Biochemist: What are the two sequences?

Structural biologist: The target is an EthD family reductase from Arthrobacter, or possibly one domain of it: MYKLIFVTKRKAGLSQEEYFQHYAEVHFPLATAIPGLISYNQMPIVHGAWYGSDSFPDYDAVSEYTFESKEAADLAYASPEGIALNEDTGEFIDWDTVLTIPVEVNQSHTAAKHWVKNRVHQE

The starting binder is a nanobody: QVQLVESGGGLVQAGGSLRLSCAASGFPGRIGNVAWYRQAPGKEREWVAAIADSGDSTKYADSVKGRFTISRDNAKNTVYLQMNSLKPEDTAVYYCYVWGRRGYWGQGTQVTVSA

Modelled complex:
């Protein structure tokens, strides 16, 4: 598994509200259309400390794209869908400050679901 | 400063061949993935072909598959589009799009295919 992590700031002149509306309504459909995408997450940054953690002042969101391999990601971003996504990025994101972090997934774990659901219809 | 220079365009008769080049300079390292687009007068840009960073993975539009070949020379930071069996409908300005920190467009090279 190969992931691209982008940490982004809104473009000058946009409010956070305008940024997140565009992100959700315009950018999200473009992102989910790219070929070879396994998963995609839009994650607004929660400012404020986790046990005194650093904040990222002026940053608004983290995007996570997952592909099978670097080569799959390369072809996705060179596709018409990937280029359309990249052009849209320039409409609401400050390109000059984007942090791009490519990573590999060595191991992953998903915990079993631990919440109790009302089972009236199942039982 | 990032620069992309397309070259190799020109006038050719139908059935002929041309080789386009997209030479990149000013990137902080080697260029990433590359795509070729074309735009005929009065039409929207059309994606033509793409090549991954490694050079082993390529994709083509149906309209050019079997006639066009994309390749790259990473030592020269240059990508090529070999165009064979050219048709009048291949007439367009051809642009390269190169991924680096972000996407960059070249300025284009004209290809004209006469009957």
């Amino acid at each position: 598994m190969y992931k691209l992590i982008f940490v982004t700031k809104r473009k000058a002149g946009l409010s956070q509200e305008e940024y997140f509306q565009h992100y959700a309504e315009v950018h999200f459909p473009l992102a989910t259309a790219i070929p070879g995408l396994i998963s995609y997450n839009q994650m607004p940054i929660v400012h404020g400390a986790w046990y005194g953690s650093d904040s990222f002042p002026d940053y608004d969101a983290v995007s996570e794209y997952t592909f099978e391999s670097k080569e799959a990601a390369d072809l996705a971003y060179a596709s018409p869908e990937g280029i359309a996504l990249n052009e849209d990025t320039g409409e609401f994101i400050d390109w000059d400050t984007v942090l791009t972090i490519p990573v590999e997934v060595n191991q992953s774990h998903t915990a079993a679901k631990h919440w109790v659901k009302n089972r009236v219809h199942q039982e | 400063q990032v620069q992309l220079v397309e070259s190799g365009g020109g006038l050719v008769q139908a059935g002929g061949s041309l080789r386009l080049s997209c030479a990149a300079s000013g990137f902080p390292g080697r260029i990433g993935n590359v795509a070729w687009y074309r735009q005929a007068p009065g039409k929207e840009r059309e994606w033509v072909a793409a090549i991954a960073d490694s050079g082993d993975s390529t994709k083509y539009a149906d309209s050019v598959k079997g006639r066009f070949t994309i390749s790259r020379d990473n030592a020269k930071n240059t990508v090529y589009l070999q165009m064979n069996s050219l048709k009048p409908e291949d007439t367009a300005v051809y642009y390269c799009y190169v991924w680096g920190r972000r996407g960059y467009w070249g300025q284009g090279t004209q290809v004209t295919v006469s009957a």

Numbering is sequential along each chain, not an antibody scheme. Every structure and outcome here is a computed prediction, with no binding measured.

Biochemist: Where does the nanobody sit?

Structural biologist: Mainly on the target's helices, from Lys70 to Glu87, and around its Trp95. The binder's CDR1 and CDR2 face target Asp74, Leu75 and Ala78, its framework meets Pro80 and Ile83, and CDR3 reaches Asn86 and Trp95. Each trial alters the best design so far, the parent sequence.

Biochemist: Trial 1 combines Asn33→Tyr in CDR1, Ser54→Asp in CDR2 and Tyr97→Phe in CDR3. Asn33 lies against target Asp74 and Ala78, bonding to the Asp74 backbone. Ser54 grazes Asp74, while Tyr97 contacts target Ile83 and hydrogen-bonds to Asn86. What happens?

Structural biologist: Predicted affinity is higher, and this becomes the parent sequence. Tyr33 gives up the backbone bond but extends to target Tyr77. Asp54 meets target Glu71 despite their like charges, and Phe97 keeps only Ile83. Broader aromatic packing may help, but no swap can be credited alone.

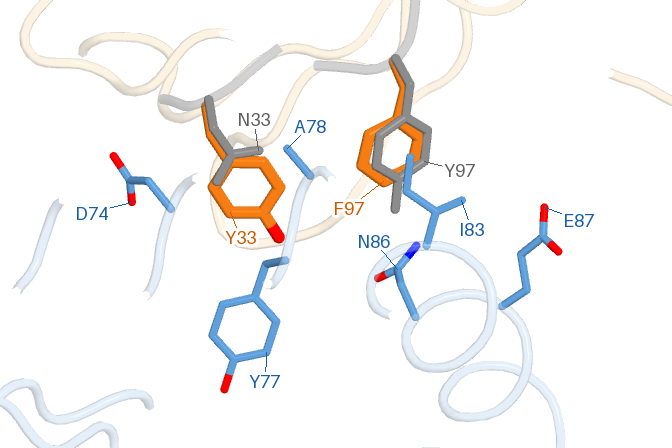
Asn33→Tyr and Tyr97→Phe near target Asp74, Tyr77, Ile83 and Asn86, with old side chains gray, new ones orange and target residues blue. These views use one predicted model apiece and draw its polar contacts as dashes; some don't hold up in repeat predictions, and the text doesn't count them.

Biochemist: Trial 2 has Tyr33→Gln plus, in CDR2, Ala52→Ile and Asp53→Val. Tyr33 covers target Asp74, Tyr77 and Ala78. Ala52 touches Asp74, and Asp53 bonds to Asp74 through its backbone while forming a salt bridge with target Lys70.

Structural biologist: It ranks lower and is dropped. Gln33 hydrogen-bonds to target Asp74 but loses Tyr77, Ile52 adds target Leu75, and Val53 has no stable partner. The new contacts perhaps fail to repay the lost ring and polar anchor.

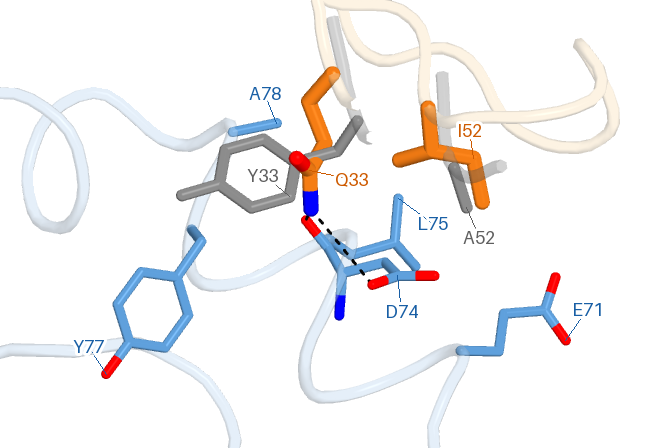
Tyr33→Gln and Ala52→Ile beside target Asp74, Leu75 and Tyr77.

Biochemist: Trial 3 brings Tyr33→Met, Ala35→Met and Asp54→Asn. Tyr33 has the same partners, Ala35 in CDR1 rests on target Ala78, and Asp54 adjoins target Glu71.

Structural biologist: This is a much poorer predicted binder. Both methionines retain their predecessors' contacts, but Asn54 disengages, and the binder's framework Trp47 loses target Ala78 and Pro80. Bulk at position 35 might pry the surfaces apart, though the causes are entangled.

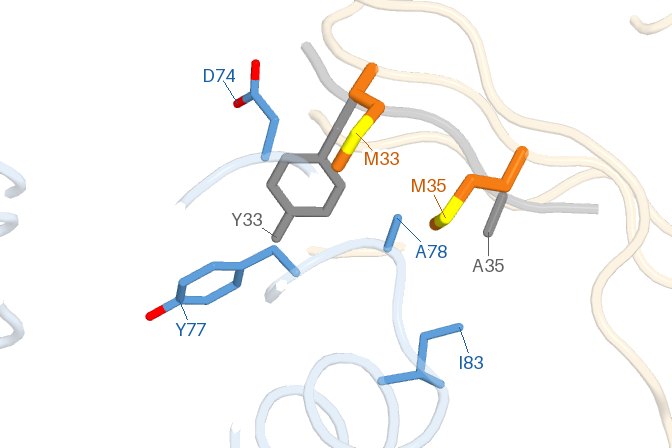
Tyr33→Met and Ala35→Met with target Asp74, Tyr77, Ala78 and Ile83.

Biochemist: Trial 4 is Asp53→Ser alone. The aspartate pairs with target Lys70 but also sits close to target Asp74.

Structural biologist: The swap is predicted to boost binding and joins the parent sequence. Ser53 hydrogen-bonds to both residues and keeps the backbone bond to Asp74. A small, neutral hydroxyl probably suits a spot between opposite charges, bonding to either without repulsion.

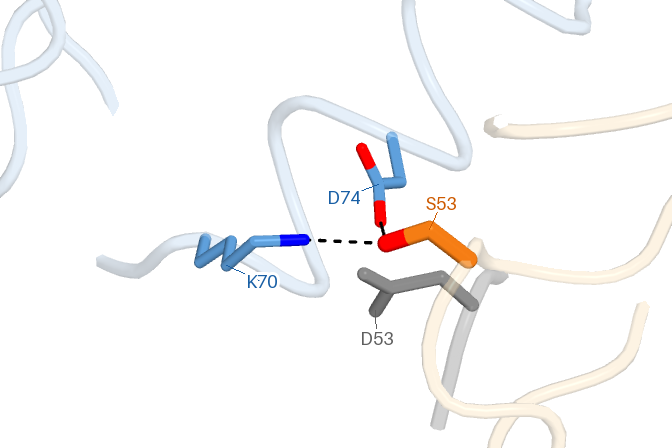
Asp53→Ser with target Lys70 and Asp74.

Biochemist: Trial 5, Phe97→Tyr, restores the original residue where the phenyl ring now touches target Ile83 and Asn86.

Structural biologist: It ranks higher and is carried forward. Tyr97 stays on Ile83 and hydrogen-bonds to Asn86, as binder Tyr33 now does too. Binder Asp54 gains a salt bridge to target Lys70, while binder Arg45 loses one to target Glu87. The hydroxyl seems useful, so trial 1 may have advanced despite its phenylalanine.

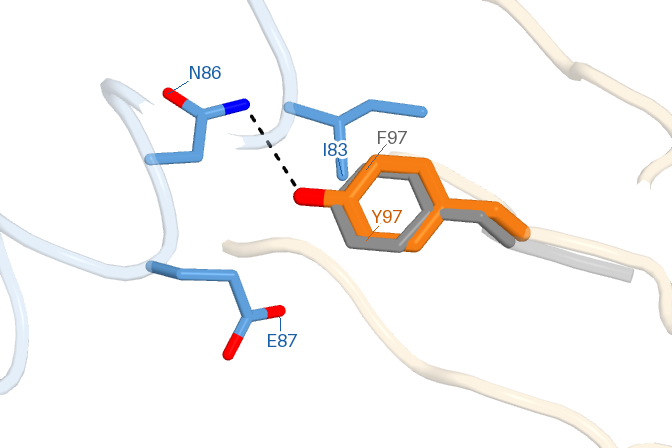
Phe97→Tyr among target Ile83, Asn86 and Glu87.

Biochemist: Trial 6 is Asp56→Ser in CDR2, where the aspartate lies near the like charge of target Glu71.

Structural biologist: That is predicted to diminish binding sharply. Ser56 has no lasting contact, the nanobody shifts, and its Tyr33 loses target Tyr77 and Asn86. Charge repulsion alone would suggest the opposite outcome, so Asp56 may help shape the loop.

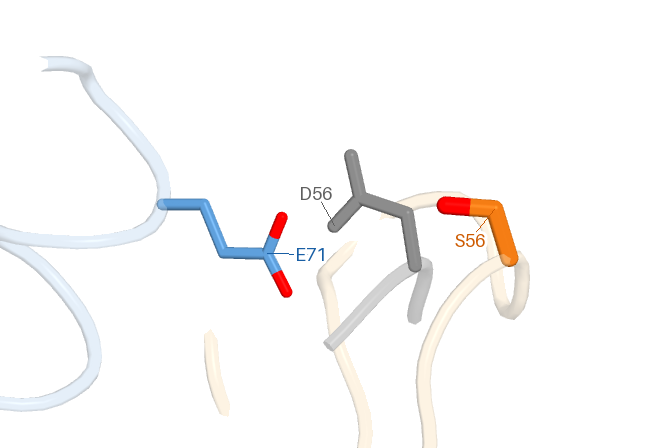
Asp56→Ser near target Glu71.

Biochemist: What about trial 7, Ala52→Ser? The methyl group sits against target Asp74.

Structural biologist: Predicted affinity is far lower. Ser52 fails to hold Asp74, and the binder moves, parting its Tyr33 from target Tyr77 and Asn86, and its Ala35 from target Ala78. A hydroxyl may be awkward to accommodate in this close fit.

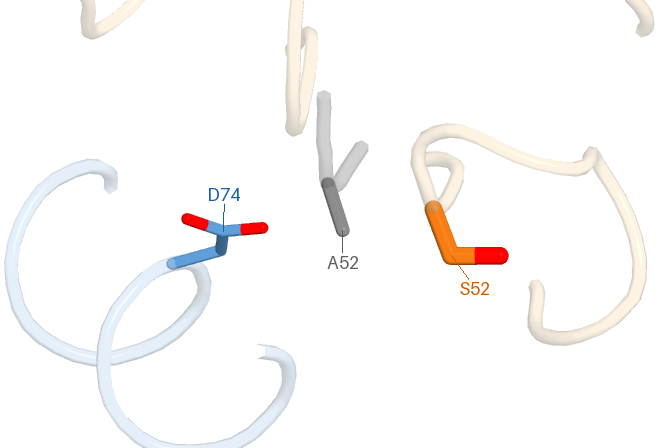
Ala52→Ser beside target Asp74.

Biochemist: Trial 8 is Tyr97→Leu, replacing the ring on target Ile83 and the hydroxyl bonded to Asn86.

Structural biologist: It is predicted to be very damaging. Leu97 still reaches Ile83 but cannot bond to Asn86, and binder Ala35 and Trp47 lose their hold on target Ala78. Hydrophobic contact alone appears insufficient here.

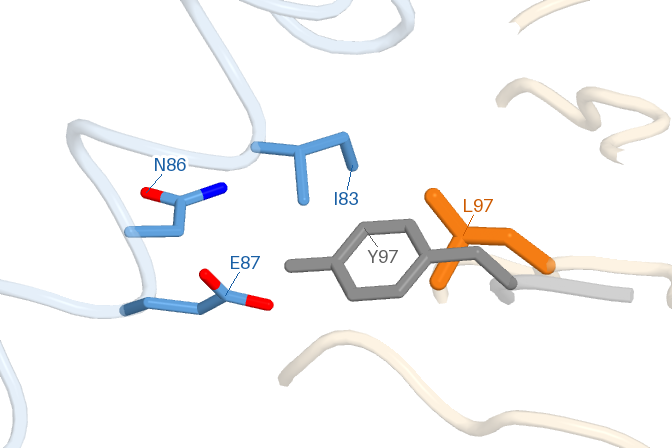
Tyr97→Leu facing target Ile83, Asn86 and Glu87.

Biochemist: Trial 9 makes Ile51→Phe in CDR2. The isoleucine only brushes target Leu75.

Structural biologist: The variant ranks far lower, with no reliable placement on the target. Residue 51 usually points into a nanobody's core, so a bulky ring might distort CDR2.

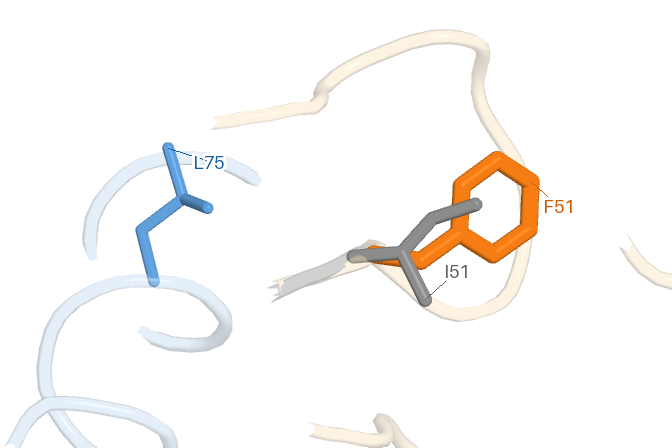
Ile51→Phe near target Leu75.

Biochemist: Trial 10 is Ser53→Lys, where the serine hydrogen-bonds to target Lys70 and Asp74.

Structural biologist: Predicted affinity falls steeply, and the binding orientation becomes uncertain. Lysine could in principle pair with Asp74, but it may be too long for the space and repelled by Lys70.

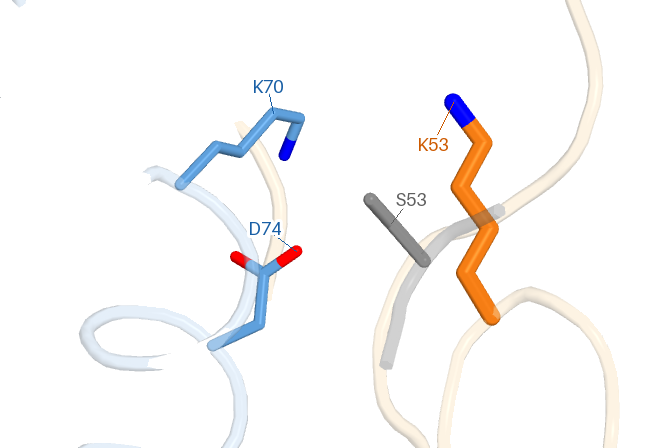
Ser53→Lys with target Lys70 and Asp74.

Biochemist: In trial 11, Lys59→Met changes a CDR2 residue that scarcely meets target Leu75.

Structural biologist: It is a far poorer predicted binder. Met59 settles against target Leu75, Ala78 and Ser79, but binder Ala35 leaves Ala78 and the salt bridge from binder Asp54 to target Lys70 breaks. The added packing may displace more useful contacts.

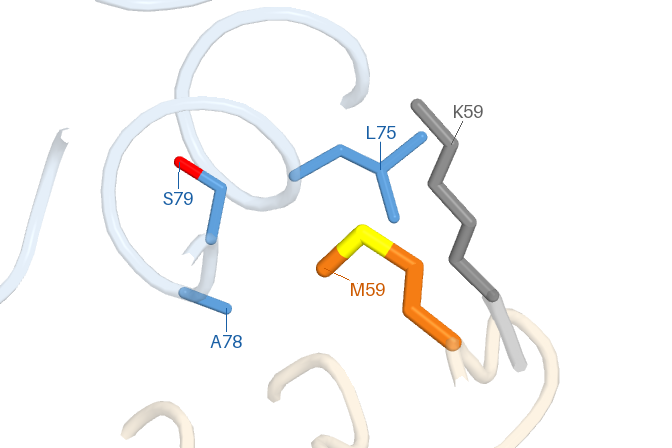
Lys59→Met alongside target Leu75, Ala78 and Ser79.

Biochemist: Trial 12 is Tyr97→Arg, again at the contact with target Ile83 and Asn86.

Structural biologist: This is predicted to be severely damaging, and no dependable complex emerges. Arginine can donate hydrogen bonds, but a flexible, charged chain probably substitutes badly for a ring against Ile83.

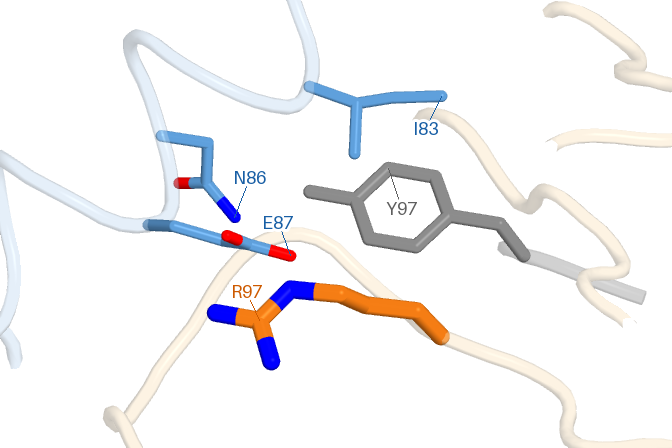
Tyr97→Arg near target Ile83, Asn86 and Glu87.

Biochemist: And trial 13, Val34→Ile in CDR1? The valine hardly reaches target Ala78.

Structural biologist: It ranks lower. Ile34 is just as marginal a contact, yet binder Ala35 loses target Ala78 and binder Asp54 loses target Lys70. Extra bulk inside the nanobody may nudge its loops.

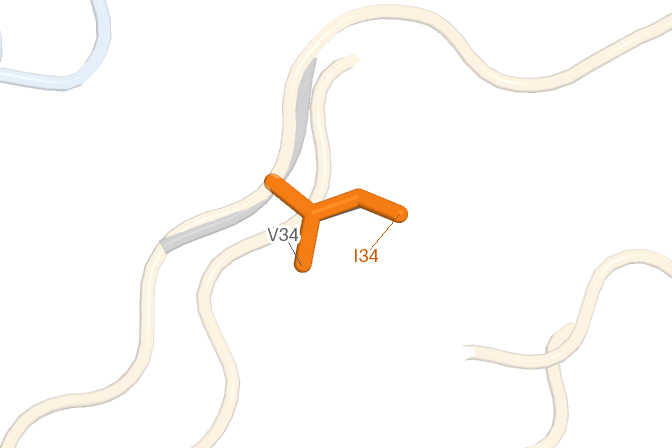
Val34→Ile, with no target residue close enough to draw.

Biochemist: Trial 14 groups Tyr33→His, Ser53→Asp and Asp56→Lys. Tyr33 spans target Asp74, Tyr77, Ala78 and Asn86, Ser53 bonds to target Lys70 and Asp74, and Asp56 neighbors target Glu71.

Structural biologist: Together they are predicted to diminish binding greatly. His33 keeps the packing and bonds to Asp74 instead of Asn86. Asp53 pairs with Lys70 but puts negative charge back beside Asp74, and Lys56 finds no steady partner. Trials 4 and 6 cast suspicion on the CDR2 swaps, leaving histidine's effect unresolved.

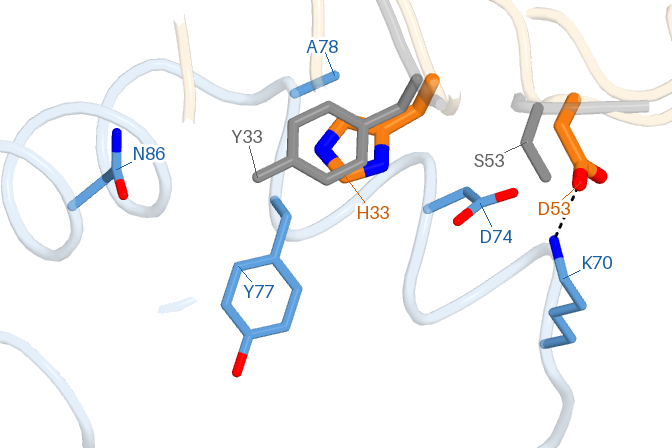
Tyr33→His and Ser53→Asp with target Lys70, Asp74, Tyr77 and Asn86.

Biochemist: Trial 15 has Ala35→Leu, Ser53→Asp and, also in CDR2, Ser57→Tyr. Ala35 touches target Ala78, Ser53 links target Lys70 and Asp74, and Ser57 lies against target Glu71 and Leu75.

Structural biologist: Predicted affinity is much lower, and the nanobody cannot be placed with confidence. Enlarging small interface residues may cause crowding, on top of the less favorable aspartate, but the effects cannot be separated.

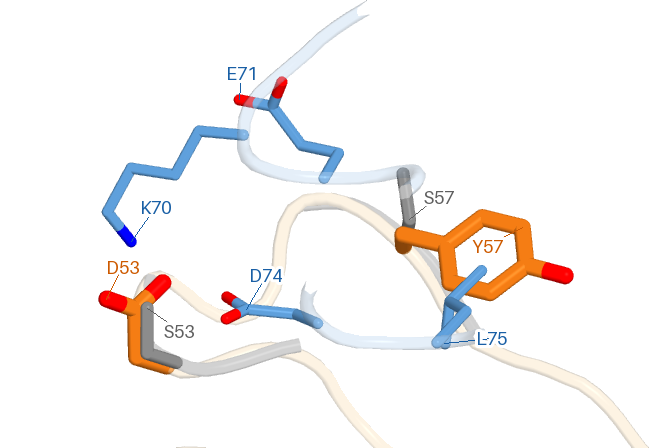
Ser57→Tyr and Ser53→Asp, laid onto the parent's pose, near target Lys70, Glu71, Asp74 and Leu75.

Biochemist: Trial 16 is Gly103→Pro, at a CDR3 position without any consistent target contact.

Structural biologist: It is predicted to be advantageous and enters the parent sequence. Pro103 nestles against target Asn86 and Trp95. Its ring supplies surface that glycine lacks and may also stiffen the loop.

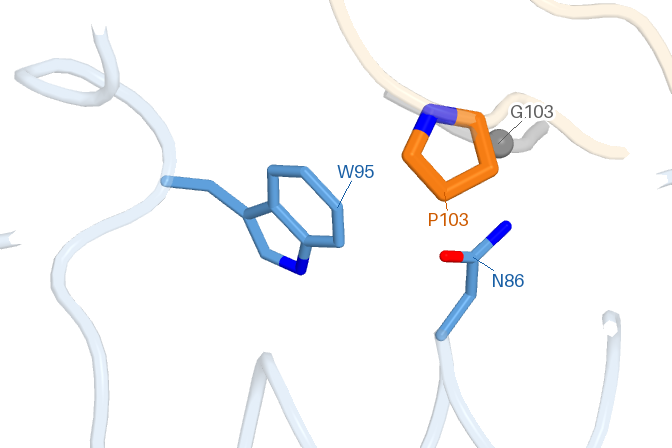
Gly103→Pro with target Asn86 and Trp95.

Biochemist: Trial 17 is Val34→Ala, at that glancing contact with target Ala78.

Structural biologist: It is predicted to be tolerated, ranking about level, so the parent sequence keeps valine. Ala34 remains peripheral, while binder Trp47 picks up target Ser79 and binder Trp105 picks up target Ile83. This position seems to accept shrinking more readily than growth.

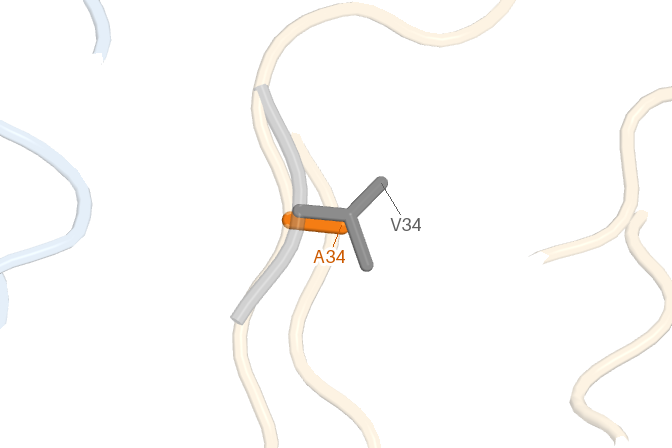
Val34→Ala, with no target residue within drawing range.

Biochemist: Trial 18 repeats Asp56→Ser, now with Pro103 present and Asp56 making no stable target contact.

Structural biologist: It ranks far lower again. Ser56 has no partner either, but the nanobody repositions, its Tyr33 losing target Tyr77 and Asn86 and its Trp47 losing the bond to target Ala78. Direct contacts do not explain this, which again suggests a role in loop shape.

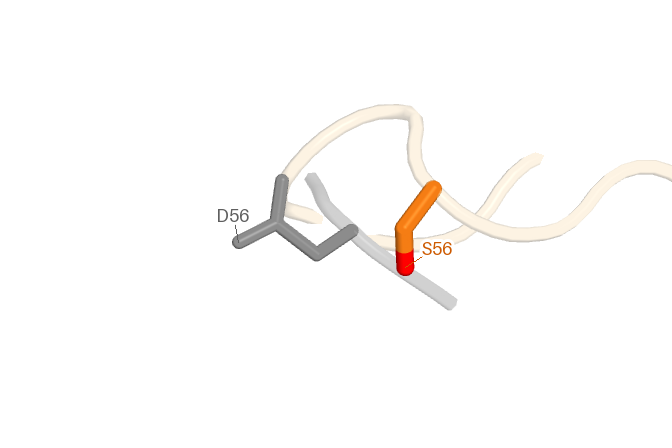
Asp56→Ser, with no target residue near enough to show.

Biochemist: Which design is best overall?

Structural biologist: The one from trial 16, carrying Asn33→Tyr, Asp53→Ser, Ser54→Asp and Gly103→Pro. It is a far better predicted binder than the start, with a confidently modelled interface: QVQLVESGGGLVQAGGSLRLSCAASGFPGRIGYVAWYRQAPGKEREWVAAIASDGDSTKYADSVKGRFTISRDNAKNTVYLQMNSLKPEDTAVYYCYVWGRRPYWGQGTQVTVSA

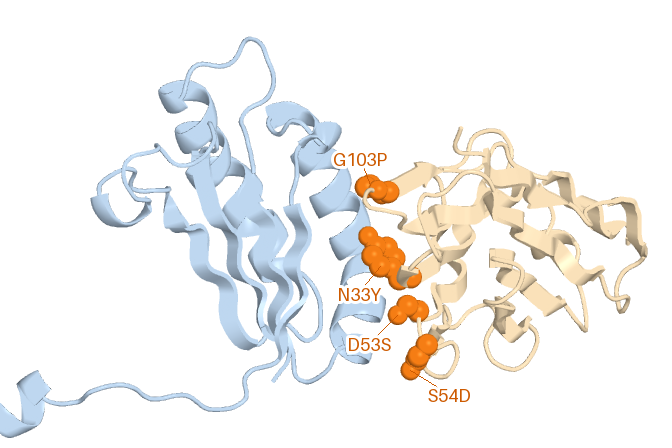
The final complex, with the target pale blue, the binder pale orange and side chains that differ from the start as orange spheres.

Biochemist: So what does this target want from a binder?

Structural biologist: The predictions favor tyrosines at binder positions 33 and 97, packing on target Tyr77 and Ile83 respectively and hydrogen-bonding to Asn86, though only position 97 is tested alone. They favor a small, neutral hydrogen-bonder at 53 for target Asp74, and proline at 103, joining binder Trp99 and Arg102 against target Trp95. Binder Ala35 and Ala52 fit closely against the helix, while framework Tyr37 and Trp47 hold target Ile83, Ala78 and Pro80.

They disfavor charge at binder position 53, leucine or arginine at 97, serine at 52, methionine at 59, and added bulk at 34, 51 and possibly 35. They also favor keeping binder Asp56, even though it has no steady contact with the target.